Q: The target is a helix-turn-helix domain-containing protein from the Chryseobacterium group: MMTNITEQKLSAKLEEFERSTLYLKNNFSIAYLAVYCGVNSKYLSHLIKKHKNKDFNNYINELRINYIIDKLRKCSHHRNYKIATLAEEAGFSSPNKFSAVFKKHTSFSPSFFIKCLEKKLPEYII

The starting binder is a nanobody, numbered sequentially rather than by an antibody scheme: QVQLVESGGGSVQAGGSLRLSCAASGSTFSIYLMGWFRQAPGKEREGVAALFPRDSDTYYANSVKGRFTVSLDNAKNTVYLQMNSLKPEDTALYYCAALGLPRDGSGTGLLLGYWGQGTQVTVSA

This is the structural model for those sequences.
Amino acid sequence: MMTNITEQKLSAKLEEFERSTLYLKNNFSIAYLAVYCGVNSKYLSHLIKKHKNKDFNNYINELRINYIIDKLRKCSHHRNYKIATLAEEAGFSSPNKFSAVFKKHTSFSPSFFIKCLEKKLPEYII
Amino acid sequence: QVQLVESGGGSVQAGGSLRLSCAASGSTFSIYLMGWFRQAPGKEREGVAALFPRDSDTYYANSVKGRFTVSLDNAKNTVYLQMNSLKPEDTALYYCAALGLPRDGSGTGLLLGYWGQGTQVTVSA
Repeated sequence: MMTNITEQKLSAKLEEFERSTLYLKNNFSIAYLAVYCGVNSKYLSHLIKKHKNKDFNNYINELRINYIIDKLRKCSHHRNYKIATLAEEAGFSSPNKFSAVFKKHTSFSPSFFIKCLEKKLPEYII
Repeated sequence: QVQLVESGGGSVQAGGSLRLSCAASGSTFSIYLMGWFRQAPGKEREGVAALFPRDSDTYYANSVKGRFTVSLDNAKNTVYLQMNSLKPEDTALYYCAALGLPRDGSGTGLLLGYWGQGTQVTVSA
């Protein structure tokens, strides 16, 4: 969506942010992202909802999950970590929230997804 | 938006064969994993066969090894499950599942999972 120069600059800042690891920080907030983007929080929240069709929390959660998925794909050591360790690395406050968000966004639990990457299909899908 | 559509289910006598198809609509979909899962009455859904297109690896559940073959037509984004030597124990609702990256323009860029609605396979003694 290119309706004015301000939205173009915001889109570029969000692309830069999405390539960073800032969203992995515990307690990352919309206030910090607003400062990063050079806009106020209310405007940023509106534009994320308008252009990403997500609220802020879901936007961050998806970035965090995609980061962990990429690590699990590319790094065999990550596949051996406990679910709690993966949750912490992805910036989640608890393993249960991490697993719920992971399943919501991938349709697979973290343990099932790892077994698929290691080509060990589980007997059950939860 | 990606959708998975299964076809090819039906009824067959034990020892028979069926070929399931699962087409992924939305041509902007890069496939990371496509696979087949099944759920028999009163049982949990289980993995049957999967294909990983990047390295052409496949996986089969022990109960179907040597009888089932999974394959992928990348040009059509369609995965097939060839089921031979069918047994009554293979009776189930068969689901296609996929993990993939929607191509640019969707606004997500995230690895997403998809499930089909399922196709019934019934094997009579």

A: All structures here, and all verdicts on whether binding rises, falls or holds, are computed rather than measured.

Q: Binder Tyr59, in CDR2, has no assignable contacts, since the starting design cannot be placed reliably. Would p.Tyr59Asp outcompete that design for the target?

A: No, it is predicted to lose. The aspartate variant has no reliable pose either, so contacts cannot explain why.

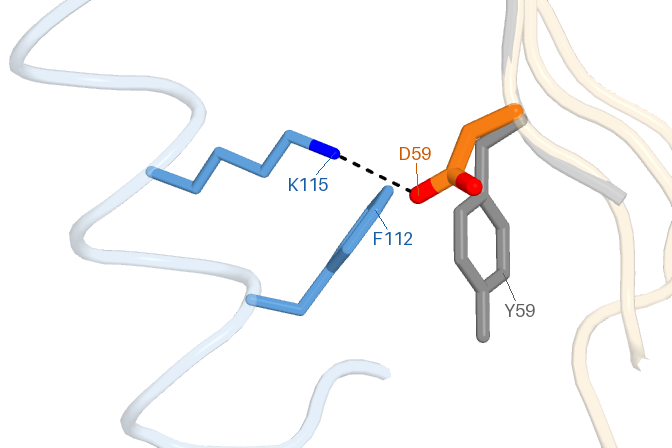
Binder p.Tyr59Asp near target Phe112 and Lys115, overlaid in the variant's pose, with the old side chain gray, the new orange and target residues blue. Only one of the repeated predictions is pictured each time, with dashes for its possible hydrogen bonds; the text counts only contacts that most of the models share.

Q: Binder Tyr32 in CDR1 and Gly109 in CDR3 also lack known partners. Should we expect p.Tyr32Phe + p.Gly109Tyr to improve binding?

A: No, expect a decline. Placement stays uncertain, and the effects of the lost hydroxyl and added ring cannot be separated.

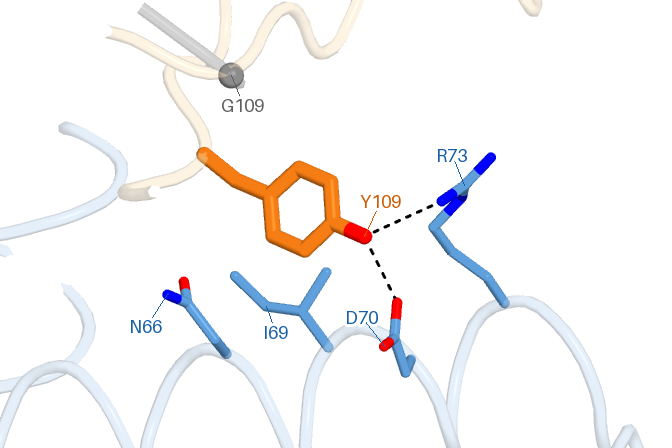
Overlay of binder p.Gly109Tyr with target Asn66, Ile69, Asp70 and Arg73.

Q: Binder Arg54 in CDR2 and Tyr114 in CDR3 are likewise unplaced. How does p.Arg54Thr + p.Tyr114Glu affect the favourability of binding?

A: It is predicted to go down, with no dependable structure to suggest a cause.

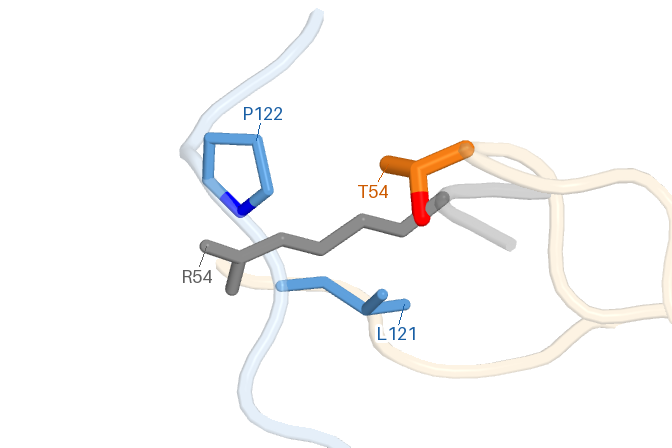
Overlay of binder p.Arg54Thr with target Leu121 and Pro122.

Q: Binder Asp57, in CDR2, has no established contacts either. Is p.Asp57Pro likely to be harmful?

A: No, it is predicted to be beneficial, and this becomes the best design so far. The binder now takes a credible pose, with Pro57 against target Lys119. Proline may stiffen the loop, or removing the charge may help.

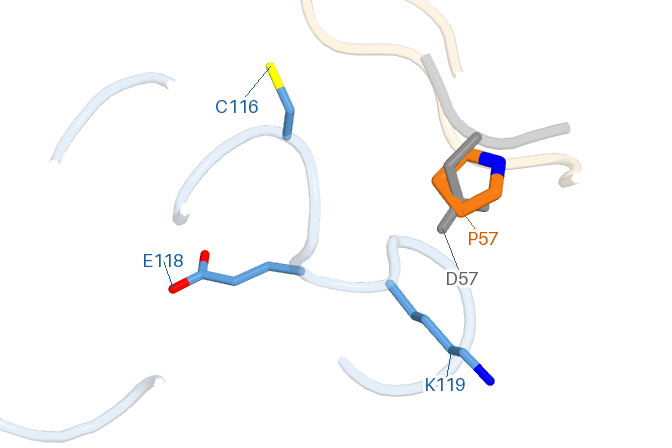
Overlay of binder p.Asp57Pro with target Cys116, Glu118 and Lys119.

Q: Binder Gly113, in CDR3, shares a backbone-to-backbone hydrogen bond with target His105. Tell me plainly whether p.Gly113Asn helps or harms.

A: It harms predicted binding greatly. The pose becomes unreliable, perhaps because such a close backbone approach leaves no room for a side chain.

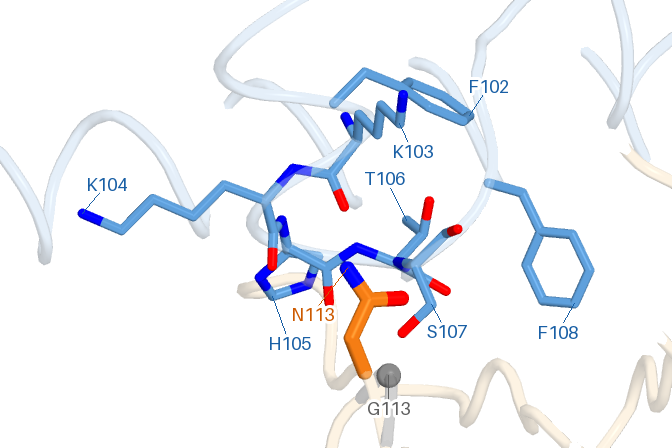
Binder p.Gly113Asn laid onto the earlier pose, near target His105, Thr106 and Ser107.

Q: Binder Tyr114 now hydrogen-bonds through its backbone to target Ser107. What would you anticipate from p.Tyr114Lys?

A: A large predicted decline, with no trustworthy placement. Lysine could make the same backbone bond, so that contact alone does not explain it. The ring may support the loop's shape.

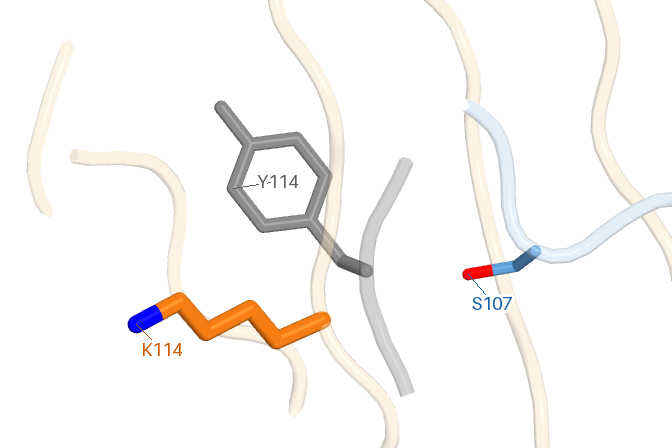
Binder p.Tyr114Lys beside target Ser107.

Q: Binder Leu99, in CDR3, rests against target Thr106, Phe108 and Phe113. Would p.Leu99Phe outcompete the best design so far?

A: No, it is expected to lose badly. No convincing pose remains, which suggests that this hydrophobic patch needs leucine's shape as well as its greasiness.

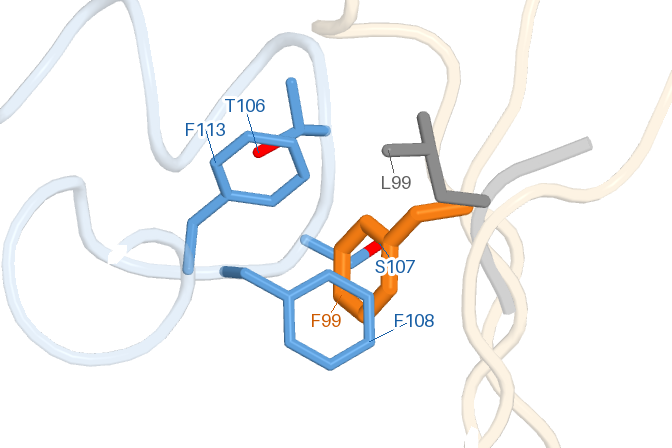
Binder p.Leu99Phe laid onto the earlier pose, near target Thr106, Phe108 and Phe113.

Q: The backbone of binder Leu111, in CDR3, hydrogen-bonds to target Asn66 and His105. Should we expect p.Leu111Tyr to improve the binder?

A: Yes, a large improvement is expected, and the replacement is kept. Tyr111 retains the backbone bond to target Asn66, though not to His105. It lies against target Asn66, Ile69, Asp70 and Arg73, hydrogen-bonding to the latter two. A ring tipped with a hydroxyl probably suits this partly nonpolar, partly charged helix face. Elsewhere, target Lys120 gains packing from binder Phe52 and a salt bridge with binder Asp55.

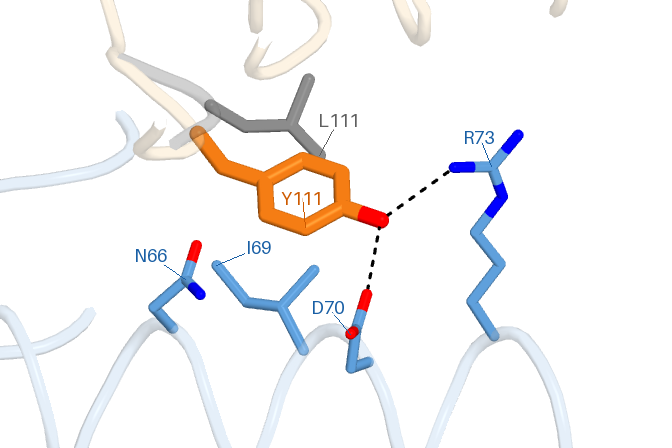
Binder p.Leu111Tyr with target Asn66, Ile69, Asp70 and Arg73.

Q: Binder Tyr111 holds that helix, while Gly113 bonds to target His105. How does p.Tyr111Asn + p.Gly113Leu affect the favourability of binding?

A: It drops sharply in the prediction, and the pose becomes uncertain. Losing the ring and crowding the backbone contact could both contribute.

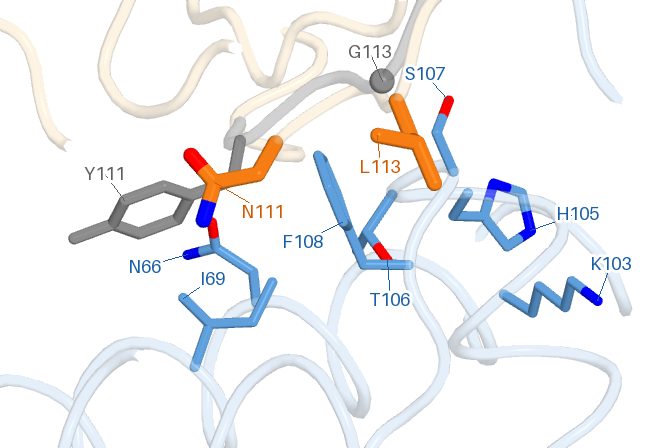
Binder p.Tyr111Asn + p.Gly113Leu laid onto the earlier pose, near target Asn66, Ile69 and His105.

Q: In CDR2, binder Asp55 pairs with target Lys120, and binder Tyr59 touches target Phe112, Lys115 and Cys116. Is p.Asp55Tyr + p.Tyr59Val likely to be harmful?

A: Yes, it is predicted to be very harmful. Tyr55 touches target Lys120 without a salt bridge, while Val59 keeps the old partners and adds target Lys119. Binder Phe37 also reaches target Ser107, and the backbone of binder Tyr60 bonds to target Lys115. These additions apparently cannot offset losing the charge pair, the ring at 59, or both.

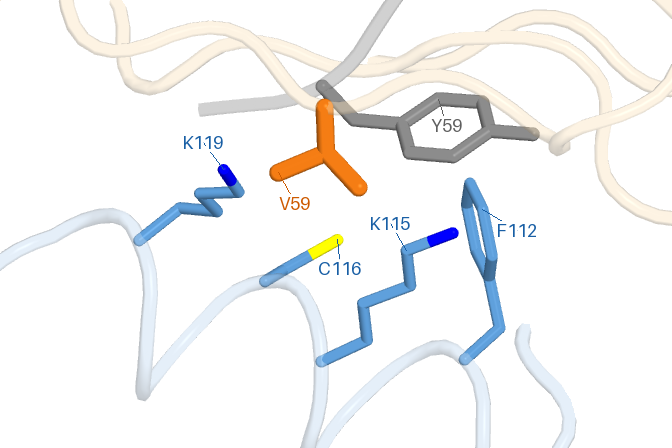
Binder p.Tyr59Val with target Phe112, Lys115, Cys116 and Lys119.

Q: Binder Leu99 covers the patch around target Phe108, and binder Tyr111 the helix around target Asp70. Does p.Leu99Ile + p.Tyr111Leu help or harm?

A: It harms modelled binding severely, leaving no reliable pose. The reversion gives up tyrosine's hydrogen bonds. Yet the earlier Leu111 design had a credible pose and differs only at 99, so isoleucine's branching probably fits poorly too.

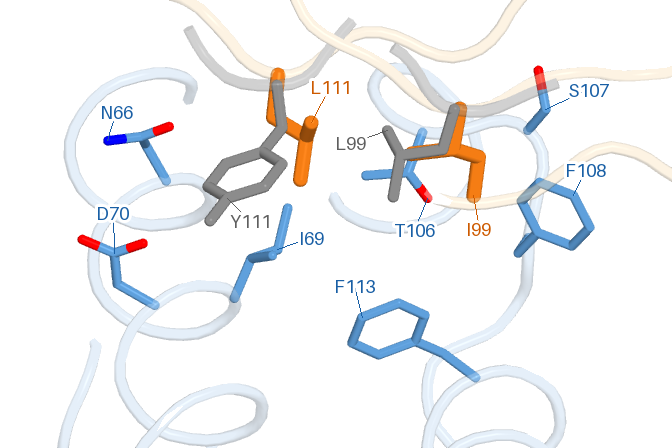
Binder p.Leu99Ile + p.Tyr111Leu laid onto the earlier pose, near target Asn66, Asp70, Phe108 and Phe113.

Q: Binder Leu33, in CDR1, contacts target Phe108, Phe113 and Cys116, and binder Tyr111 bonds to target Asp70 and Arg73. What would you anticipate from p.Leu33Met + p.Tyr111Arg?

A: A steep predicted decline. Met33 trades target Phe113 for Phe112, Arg111 finds no lasting partner, and binder Phe52 leaves target Lys120. Losing tyrosine's contacts is a plausible cause, though this step does not isolate it.

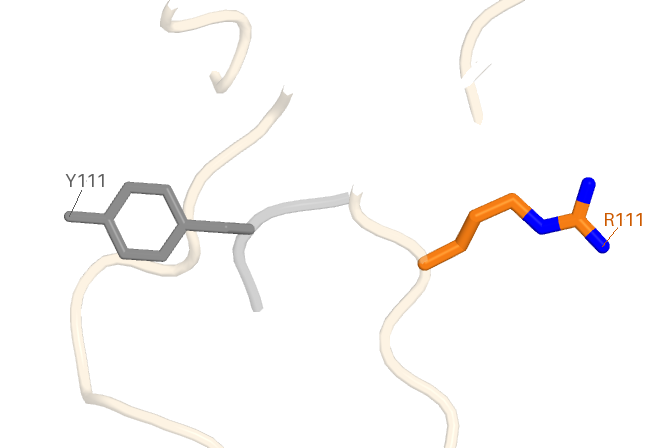
Overlay of binder p.Tyr111Arg, with no target residue close enough to draw.

Q: Binder Thr58, in CDR2, grazes target Lys119, and binder Leu110, in CDR3, leans on target Asn66. Would p.Thr58Tyr + p.Leu110Val outcompete the best design so far?

A: Yes, it is predicted to, and both replacements carry forward. Tyr58 has no consistent target contact, while Val110 touches target Glu62 and Asn66. Binder Tyr32 gains a hydrogen bond to target Arg73 and packing against Glu123, and the backbone of binder Gly109 bonds to target Asn66. The smaller valine may let the loop settle closer, but either replacement could be responsible.

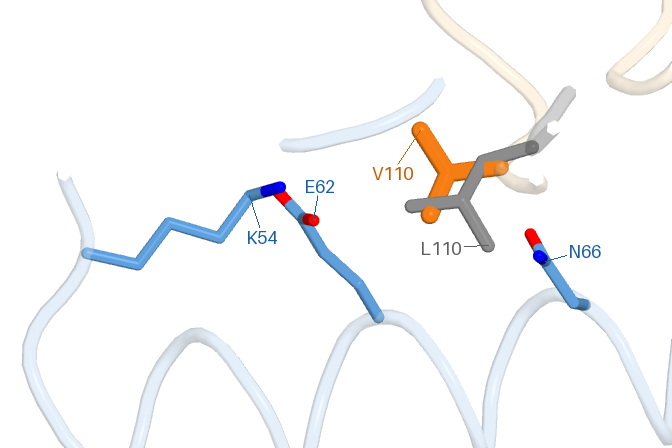
Binder p.Leu110Val with target Lys54, Glu62 and Asn66.

Q: In CDR3, binder Leu101 brushes target Arg73, and binder Gly109 has that backbone bond to target Asn66. How does p.Leu101Arg + p.Gly109Asn affect the favourability of binding?

A: Computed favourability falls a long way. Arg101 puts positive charge beside target Arg73, and Asn109 scarcely reaches target Asn66. Binder Tyr32 loses its hold on target Arg73, Lys120 and Glu123, although binder Tyr111 gains a backbone bond to target His105. Charge repulsion, lost glycine flexibility or both may be responsible.

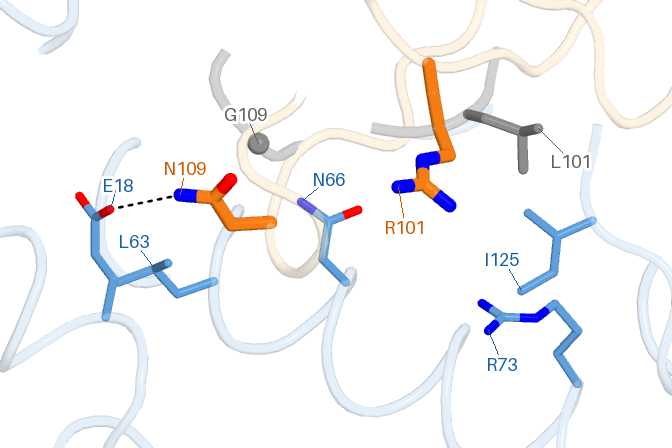
Binder p.Leu101Arg + p.Gly109Asn with target Leu63, Asn66, Arg73 and Ile125.

Q: Binder Leu112, in CDR3, only skims target His105. Is p.Leu112Lys likely to be harmful?

A: Yes, harm is predicted. Lys112 makes the same marginal contact, but binder Tyr32 loses its contacts with target Lys120 and Glu123. The effect may be indirect, through loop shape.

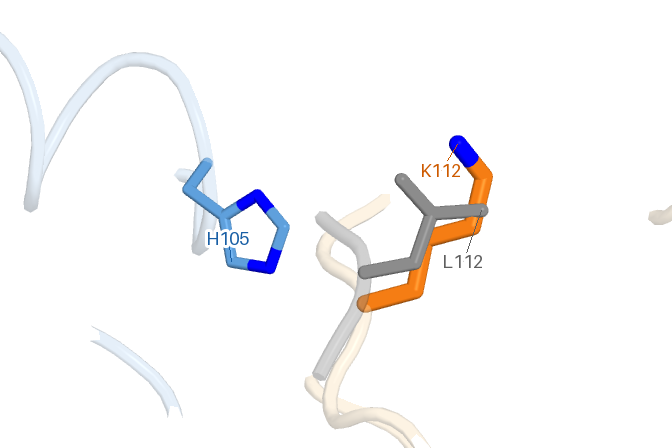
Binder p.Leu112Lys beside target His105.

Q: Which design comes out best overall?

A: The one carrying p.Asp57Pro + p.Thr58Tyr + p.Leu110Val + p.Leu111Tyr, which has a confidently modelled interface and is predicted to bind far better than the start: QVQLVESGGGSVQAGGSLRLSCAASGSTFSIYLMGWFRQAPGKEREGVAALFPRDSPYYYANSVKGRFTVSLDNAKNTVYLQMNSLKPEDTALYYCAALGLPRDGSGTGVYLGYWGQGTQVTVSA

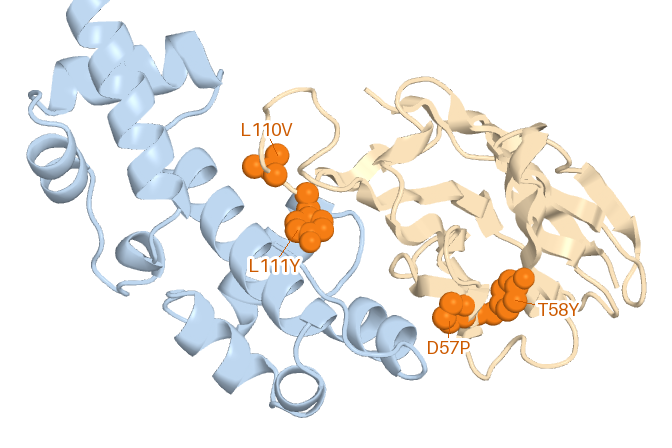
The whole final complex, with the target pale blue, the binder pale orange and side chains that differ from the start as orange spheres.

Q: What does this target want from a binder?

A: The predictions favor tyrosine at binder position 111, lying along the target helix and hydrogen-bonding to Asp70 and Arg73. They also favor hydrophobic cover for target Phe108, Phe112, Phe113 and Cys116, supplied by binder Leu33, Phe37, Phe52, Tyr59 and Leu99. Around this patch, binder Asp55 offers a negative charge to target Lys120, and binder Tyr32 hydrogen-bonds to target Arg73 and Glu123.

Loop shape appears to matter too. Binder Pro57 is favored, as are Tyr58 and Val110 together, while Gly109, Gly113 and Tyr114 bond through their backbones to target Asn66, His105 and Ser107, respectively.

In the binder, the predictions argue against replacing Tyr111, putting phenylalanine or isoleucine at 99, enlarging Gly113, or placing lysine at 112 or 114. Less certainly, they discourage breaking the salt bridge to target Lys120 or bringing positive charge near target Arg73.